The target was a bacterial metallopeptidase family protein.

Target sequence: MEPVVERERFEQLVRRALEQLPEEIAQRMSNIDVEVQDAPSASQLGSTGVPPGATLLGLYQGVPLTRRTSSYQLVPPDRIIIFQRPLERLARDEEDLAERVRATVIHEVAHHFGISDRRLREIEAQRRQER

Starting minibinder sequence: GNYRVRIKPLSFEQEGLDITLKGEITITDEDGNKEIFPIDATLHFLTDEDKEEYAEYLREELKRNAQ

The predicted pose of the binder on its target:
Amino acid sequence: MEPVVERERFEQLVRRALEQLPEEIAQRMSNIDVEVQDAPSASQLGSTGVPPGATLLGLYQGVPLTRRTSSYQLVPPDRIIIFQRPLERLARDEEDLAERVRATVIHEVAHHFGISDRRLREIEAQRRQER
Amino acid sequence: GNYRVRIKPLSFEQEGLDITLKGEITITDEDGNKEIFPIDATLHFLTDEDKEEYAEYLREELKRNAQ
Repeated sequence: MEPVVERERFEQLVRRALEQLPEEIAQRMSNIDVEVQDAPSASQLGSTGVPPGATLLGLYQGVPLTRRTSSYQLVPPDRIIIFQRPLERLARDEEDLAERVRATVIHEVAHHFGISDRRLREIEAQRRQER
Repeated sequence: GNYRVRIKPLSFEQEGLDITLKGEITITDEDGNKEIFPIDATLHFLTDEDKEEYAEYLREELKRNAQ
């Protein structure tokens, strides 16, 4: 039975995941907006090329490369988008949903900053020992 | 207006039934103006077969982009 939660509760799970980011990653989040959507839009699916049999769990969208010139000082924030309904459909219960949300958030951020899956596992192992 | 969207994969990683894709999206408007956006996406597949089929597609695209 899918754990369907209110938007506010899901946003709480995302905030908790962001608070749990390893310090190495959290320091680099200063110009990134995080948002939640129910499901990917048609435009988002089209632009990522999501194949049949797949779903989009998270998306990191950067600033257009063509707007990075020396004459333009202000850069809008990058966006991380977490998709609520796809994650609920995969989760066994709300506890599993929280873990899937945490994993998706951390993985999107870490991958963007070039932190390998091996390094993520090392960071997570260290955090458990320090608790 | 109408926009043409085109993705260029740059790299990907696999873990379980997930693929994390790094790439660039080119959006072309009706006048031919282009904007290029960097993206990272996490895709979840229902079966390993579907995931591997997409991974092979990505490998072919990366090989073409290297030419």

All structures and binding changes described here were predicted computationally, and none was observed experimentally.

The P38K form of the binder was predicted to grip the target about as tightly as the starting design, which remained the parent sequence. Pro38, in the binder's third strand, lay against target Gly62 and Leu65. Lysine gave up that packing but kept the backbone hydrogen bond to Gly62, suggesting that the proline ring was dispensable.

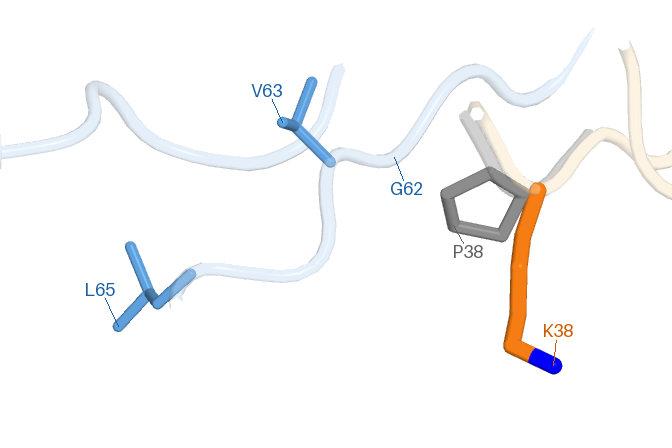
The P38K site, with the old side chain in gray, the new one in orange and target Gly62, Val63 and Leu65 in blue. Here and below, any dashes link polar atoms that lie close in one sampled model; the text follows the consensus of the predictions, so the two can differ.

Variant K22T+A41T was classed as lowering predicted affinity and was discarded. Binder Lys22, in the second strand, had rested on target His111, while Ala41, in the third, lightly touched target residues including Thr48, Leu56 and Leu59. A branched threonine might crowd the alanine's site, but the variant could not be placed reliably on the target, and the effects of the mutations could not be separated.

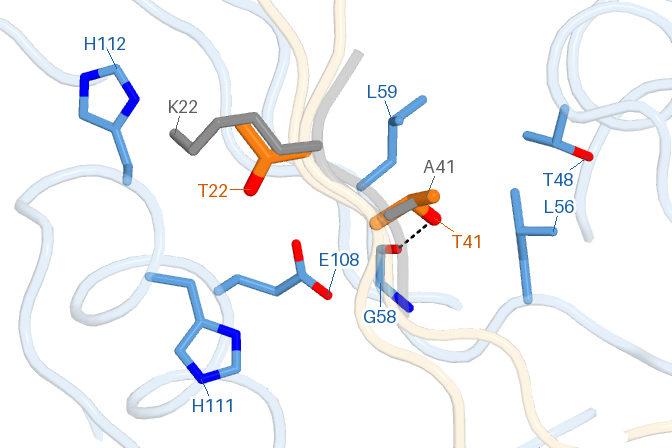
The K22T+A41T sites with target Thr48, Leu56, Leu59, Glu108 and His111.

Against the parent sequence, I7K was predicted to bind better, and it was carried forward. In the binder's first strand, Ile7 had contacted target Thr48. Lysine instead lay along target Ser47 and Gly49 and hydrogen-bonded to the backbone of Gly46, although binder Val5 lost its contact with Ser47. A long, flexible side chain ending in a hydrogen-bond donor probably suited the accessible backbone of this glycine-rich stretch.

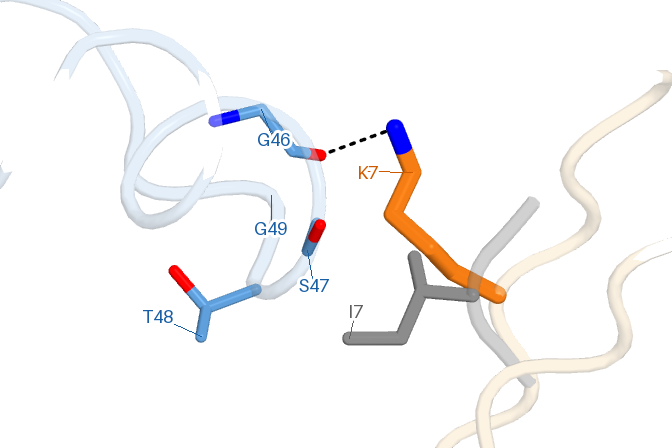
The I7K mutation beside target Gly46, Ser47, Thr48 and Gly49.

The P38Y form was modelled as holding the target less tightly and was not kept. Tyrosine retained the backbone bond to target Gly62 and lost the proline's packing, just as the tolerated lysine had. The penalty may therefore have arisen elsewhere: binder Asp40 lost a hydrogen bond to target His112, and binder Lys7 no longer met target Gly49.

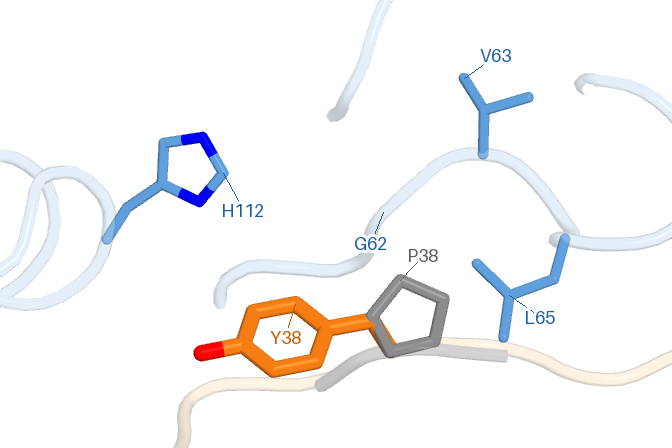
The P38Y mutation with target Gly62, Val63, Leu65 and His112.

Variant T20Y+L46D was predicted to enhance affinity and became the parent sequence. In the binder's second strand, Tyr20 exchanged the threonine's hydrogen bond to target His111 for packing across both His107 and His111. In the loop after the third strand, binder Asp46 made a backbone hydrogen bond to target Gly53, which leucine had only grazed in the parent. Binder Glu15 also gained a hydrogen bond to target His107. Either the broader aromatic contact or the backbone pairing could have supplied the gain.

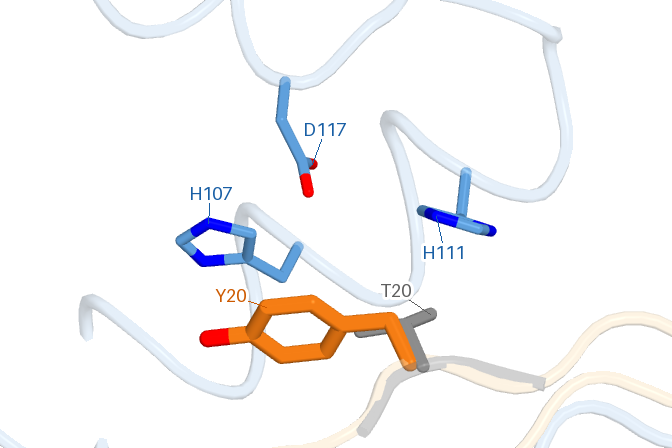
The T20Y mutation with target His107, His111 and Asp117.

Relative to this parent, K22R was computed to be about equivalent and was not adopted. Arginine reproduced the lysine's hydrogen bond to the backbone of target His111, as might be expected of another long, positively charged donor. An added contact between binder Asp40 and the same histidine brought no evident benefit.

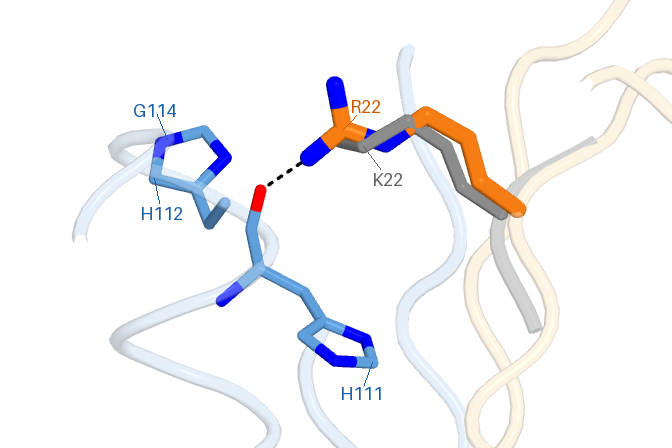
The K22R mutation near target His111, His112 and Gly114.

The H44L form was expected to grip the target less tightly, so His44 was retained in the binder's third strand. Both residues made a backbone hydrogen bond to target Thr55 and sat against Leu57 and Leu90, leaving the difference unexplained by local contacts. Farther away, binder Glu15 lost its hydrogen bond to target His107. Hydrophobic neighbours alone were evidently a poor reason to expect leucine to do better.

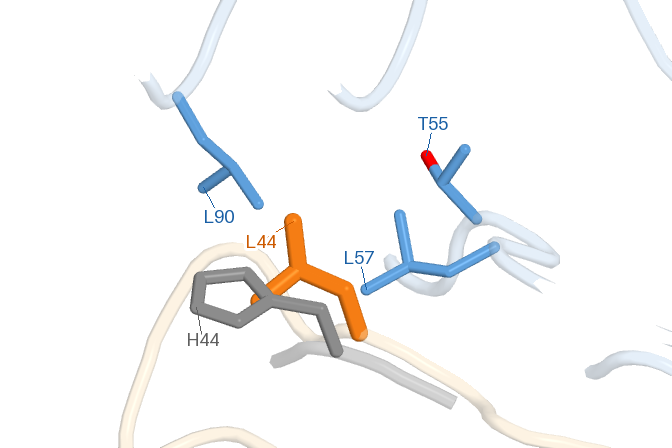
The H44L mutation beside target Thr55, Leu57 and Leu90.

Variant K22D was classed as preserving predicted affinity, and the parent sequence stood. The short, acidic side chain lost the hydrogen bond to the backbone of target His111 and scarcely reached that residue. The bond between binder Glu15 and target His107 also disappeared. Neither interaction therefore seemed essential, and this tolerance of charge reversal pointed, without proof, to A41T as the liability in K22T+A41T.

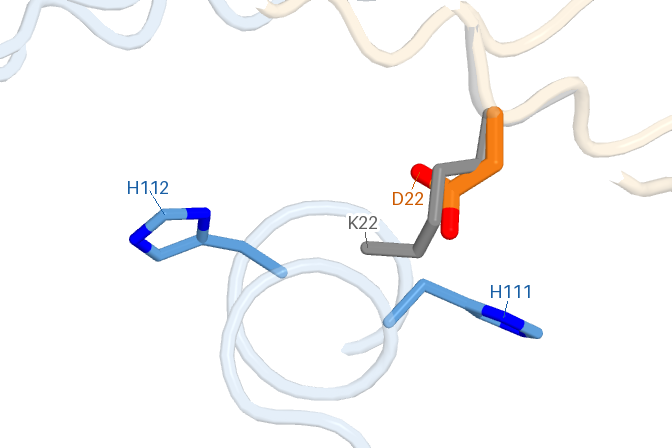
The K22D mutation near target His111 and His112.

Compared with the parent sequence, Y20Q was predicted to bind worse and was dropped. Glutamine still touched target His111 but no longer covered His107, and binder Glu15 came close to the like-charged target Asp117. This single mutation supported a contribution from binder Tyr20 itself, plausibly because its broad ring could span both histidines.

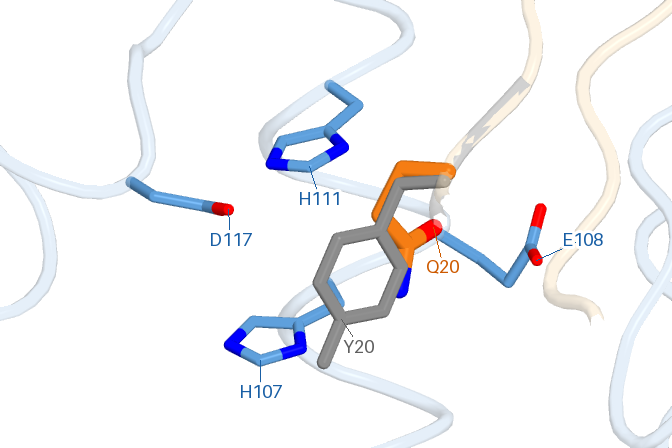
The Y20Q mutation with target His107, Glu108, His111 and Asp117.

The E13L+E35Y form was modelled as gripping about as tightly as the parent and was not retained. Leucine in the binder's first strand removed a negative charge near target Asp117 but made little contact. Tyrosine in the third strand replaced a salt bridge to target Arg67 with packing, and binder Ile36 lost its backbone bond to target Leu65. Relief of repulsion may have offset these losses, or each change may have mattered little.

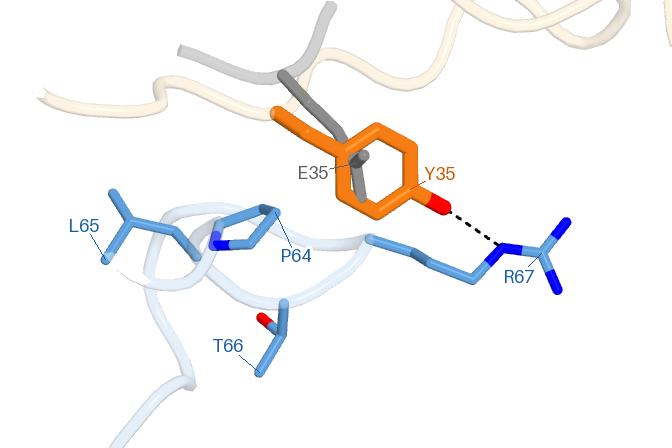
The E35Y mutation with target Pro64, Leu65, Thr66 and Arg67.

Variant K34N+F45G was predicted to lower affinity greatly and was rejected. Both mutations lay in the binder's third strand. Lys34 had only brushed target Thr66, and asparagine made no stable contact. Binder Phe45, however, had packed against target Pro51 and Ala54, and glycine left that surface largely uncovered. Loss of the ring, together with glycine's tendency to destabilize strands, was the likelier cause, although F45G was not tested alone.

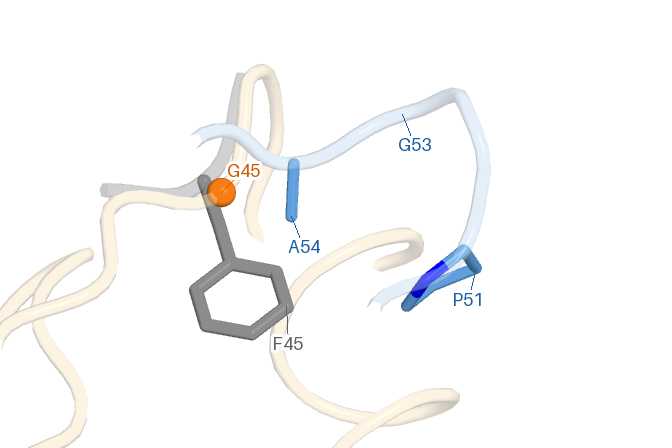
The F45G mutation beside target Pro51, Gly53 and Ala54.

Set against the parent sequence, D40T gave similar computed binding and was not carried forward. This third-strand position kept its backbone bond to target Tyr60, while threonine traded packing on that residue for contact with target His112 and a hydrogen bond to Glu108. Binder Lys22 lost its bond to target His111, and binder Ile39 its contact with target Thr48. Gains and losses appeared to balance around an intact backbone pairing.

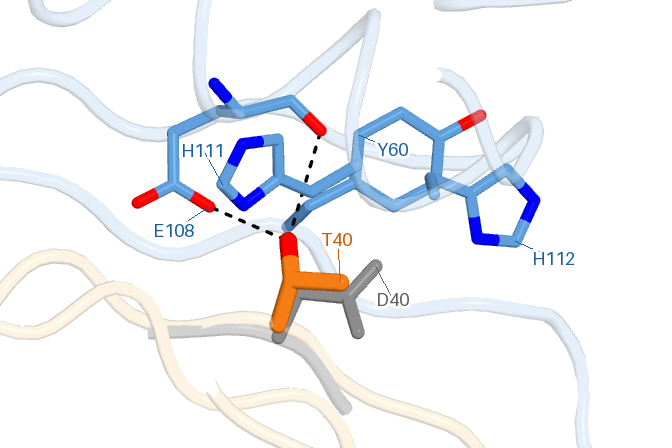
The D40T mutation with target Tyr60, Glu108, His111 and His112.

The E13Y form was expected to hold the target about as tightly, leaving the parent unchanged. Tyrosine removed the like-charge pairing with target Asp117 and lay against His107, Asp117 and Arg121. Meanwhile, binder Tyr20 lost contact with target His111, and binder Glu15 lost its bond to target His107. The new ring may thus have redistributed contacts around these histidines without adding to their strength.

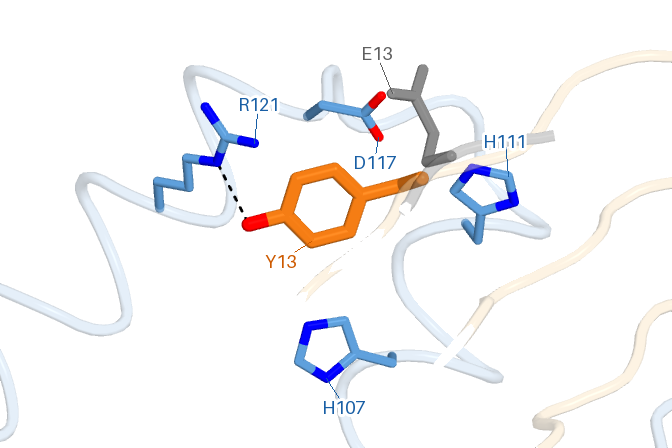
The E13Y mutation with target His107, His111, Asp117 and Arg121.

Variant H44W was classed as lowering predicted affinity and was discarded. Tryptophan preserved the backbone bond to target Thr55 and the contacts with Leu57 and Leu90, and added packing against Thr55. As with H44L, binder Glu15 lost its bond to target His107, but so had the neutral K22D. The preference for histidine over both replacements might reflect its shape or polarity; the contacts did not settle this.

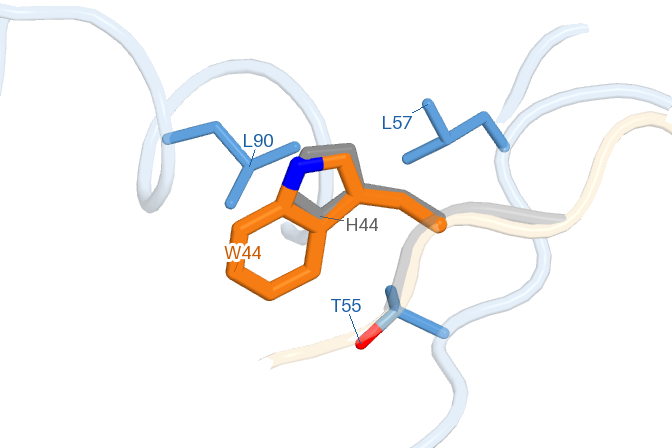
The H44W mutation beside target Thr55, Leu57 and Leu90.

Relative to the parent sequence, Y54W was predicted to be roughly equivalent and was not adopted. From the binder's helix, either aromatic ring rested on target Pro51. Proline packs well against aromatic faces, and the larger indole apparently found nothing further to engage.

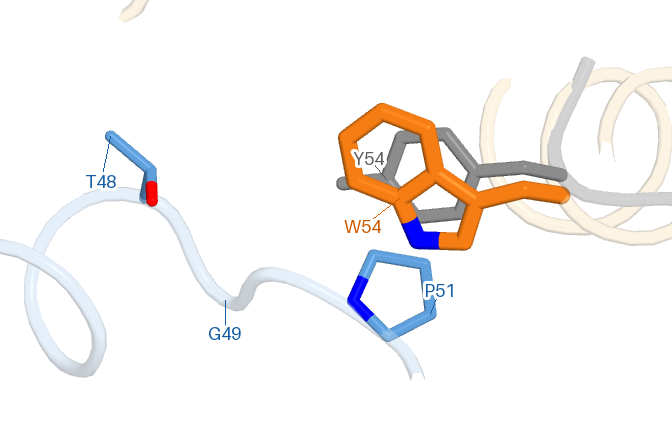
The Y54W mutation near target Thr48, Gly49 and Pro51.

The L43F form was predicted to grip the target more tightly and became the parent sequence. Leu43, in the binder's third strand, had contacted target Val50 and Leu56. Phenylalanine kept both and also reached target Thr48 and Pro51, suggesting that it filled this mostly nonpolar recess more completely. The gain came despite loss of the hydrogen bond between binder Glu15 and target His107.

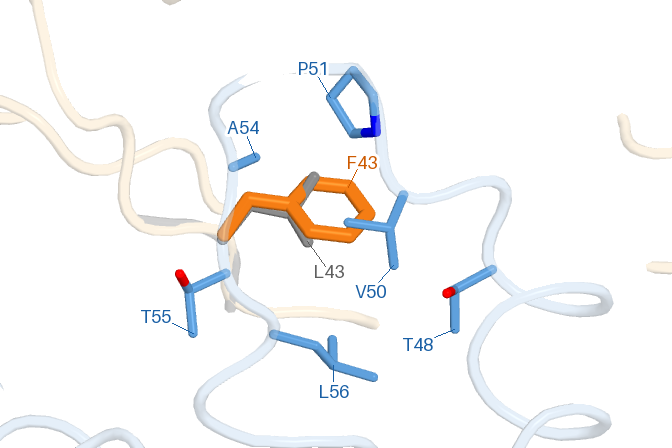
The L43F mutation among target Thr48, Val50, Pro51 and Leu56.

Variant Y20L+Y54F was computed to lower affinity sharply and was rejected. Binder Leu20 still touched target His107 and His111, and binder Phe54 still met target Pro51. Elsewhere, binder Ile39 and Ala41 lost their contacts with target Gln61 and Thr48, respectively. These modest changes did not readily explain so large a drop. Leucine may have been a poor substitute for a ring against the histidines, consistent with Y20Q, but a role for the hydroxyl of binder Tyr54 could not be excluded.

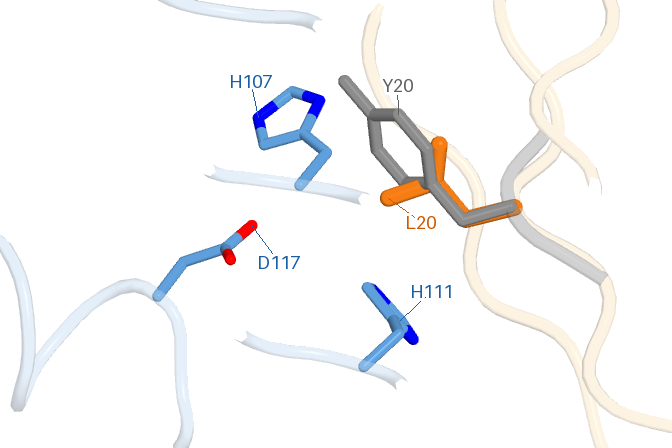
The Y20L mutation with target His107, His111 and Asp117.

Against the parent sequence, K7N+T42F showed about the same predicted binding and was not kept. Binder Asn7 hydrogen-bonded to the backbone of target Ser47 and Thr48 in place of Gly46. In the third strand, binder Phe42 retained the backbone bonds to target Leu57, Gly58 and Glu108, lost the threonine's side-chain bond to Glu108, and gained packing on target Gly58 and Thr104. Each site may have made an even exchange, or opposing effects may have cancelled.

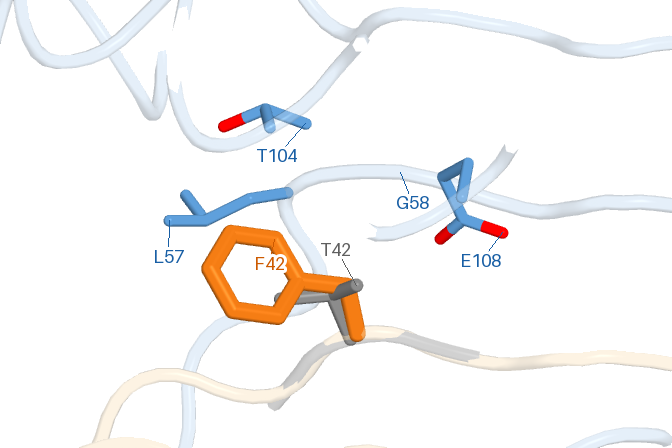
The T42F mutation with target Leu57, Gly58, Thr104 and Glu108.

The D50L form was modelled as gripping about as tightly as the parent and was not adopted. In the binder's helix, aspartate and leucine alike only skimmed target Pro52 and Gly53. The position was probably too peripheral for added hydrophobicity to help.

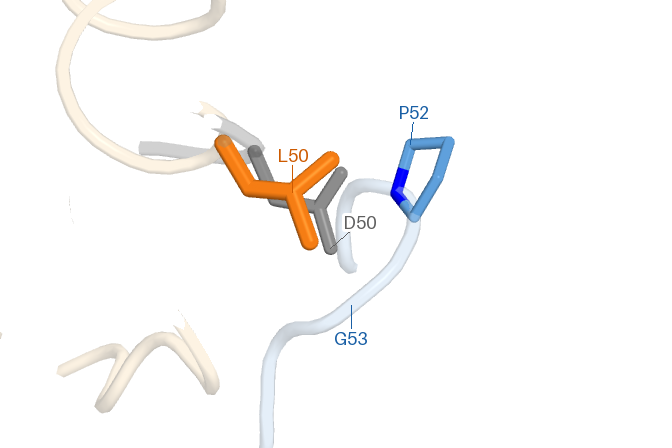
The D50L mutation near target Pro52 and Gly53.

The best design overall carried I7K+T20Y+L43F+L46D. It was predicted to bind far better than the starting design, and its interface was modelled with confidence.

Final sequence: GNYRVRKKPLSFEQEGLDIYLKGEITITDEDGNKEIFPIDATFHFDTDEDKEEYAEYLREELKRNAQ

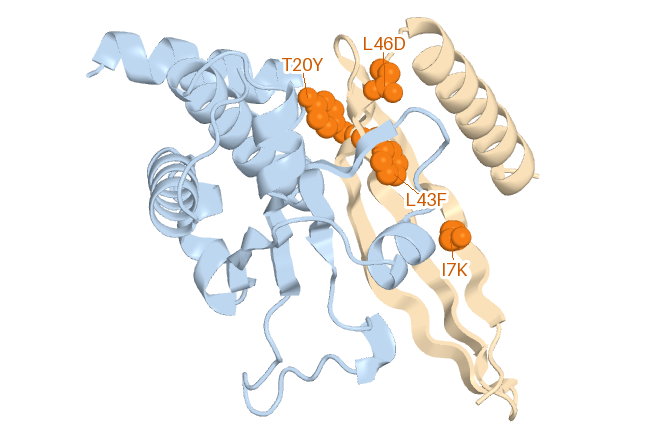
The final complex, with the target in pale blue, the binder in pale orange and side chains that differ from the start as orange spheres.

Taken together, the predictions favored a binder whose third strand and following loop, from Ile36 to Asp46, paired backbone to backbone with the target between Gly53 and Leu65. Around target Pro51 they favored aromatic binder residues: phenylalanine at position 43, with Phe45 and Tyr54 alongside, the last replaceable by tryptophan. They also favored binder Tyr20 across target His107 and His111, binder His44 against target Leu57 and Leu90, and a hydrogen-bond donor such as lysine at binder position 7 for the target backbone around Gly46. Binder Asp46 was gained only together with Tyr20, so its own value remained uncertain.

The predictions disfavored glutamine at binder position 20, tyrosine at 38, and leucine or tryptophan at 44. Threonine at 41, glycine at 45 and leucine at 20 were also suspect, though only from paired mutations. Changing the charge at binder positions 13, 22, 35, 40 or 50 could leave predicted binding much the same, suggesting that backbone pairing and well-fitted rings mattered more to this target than charge matching.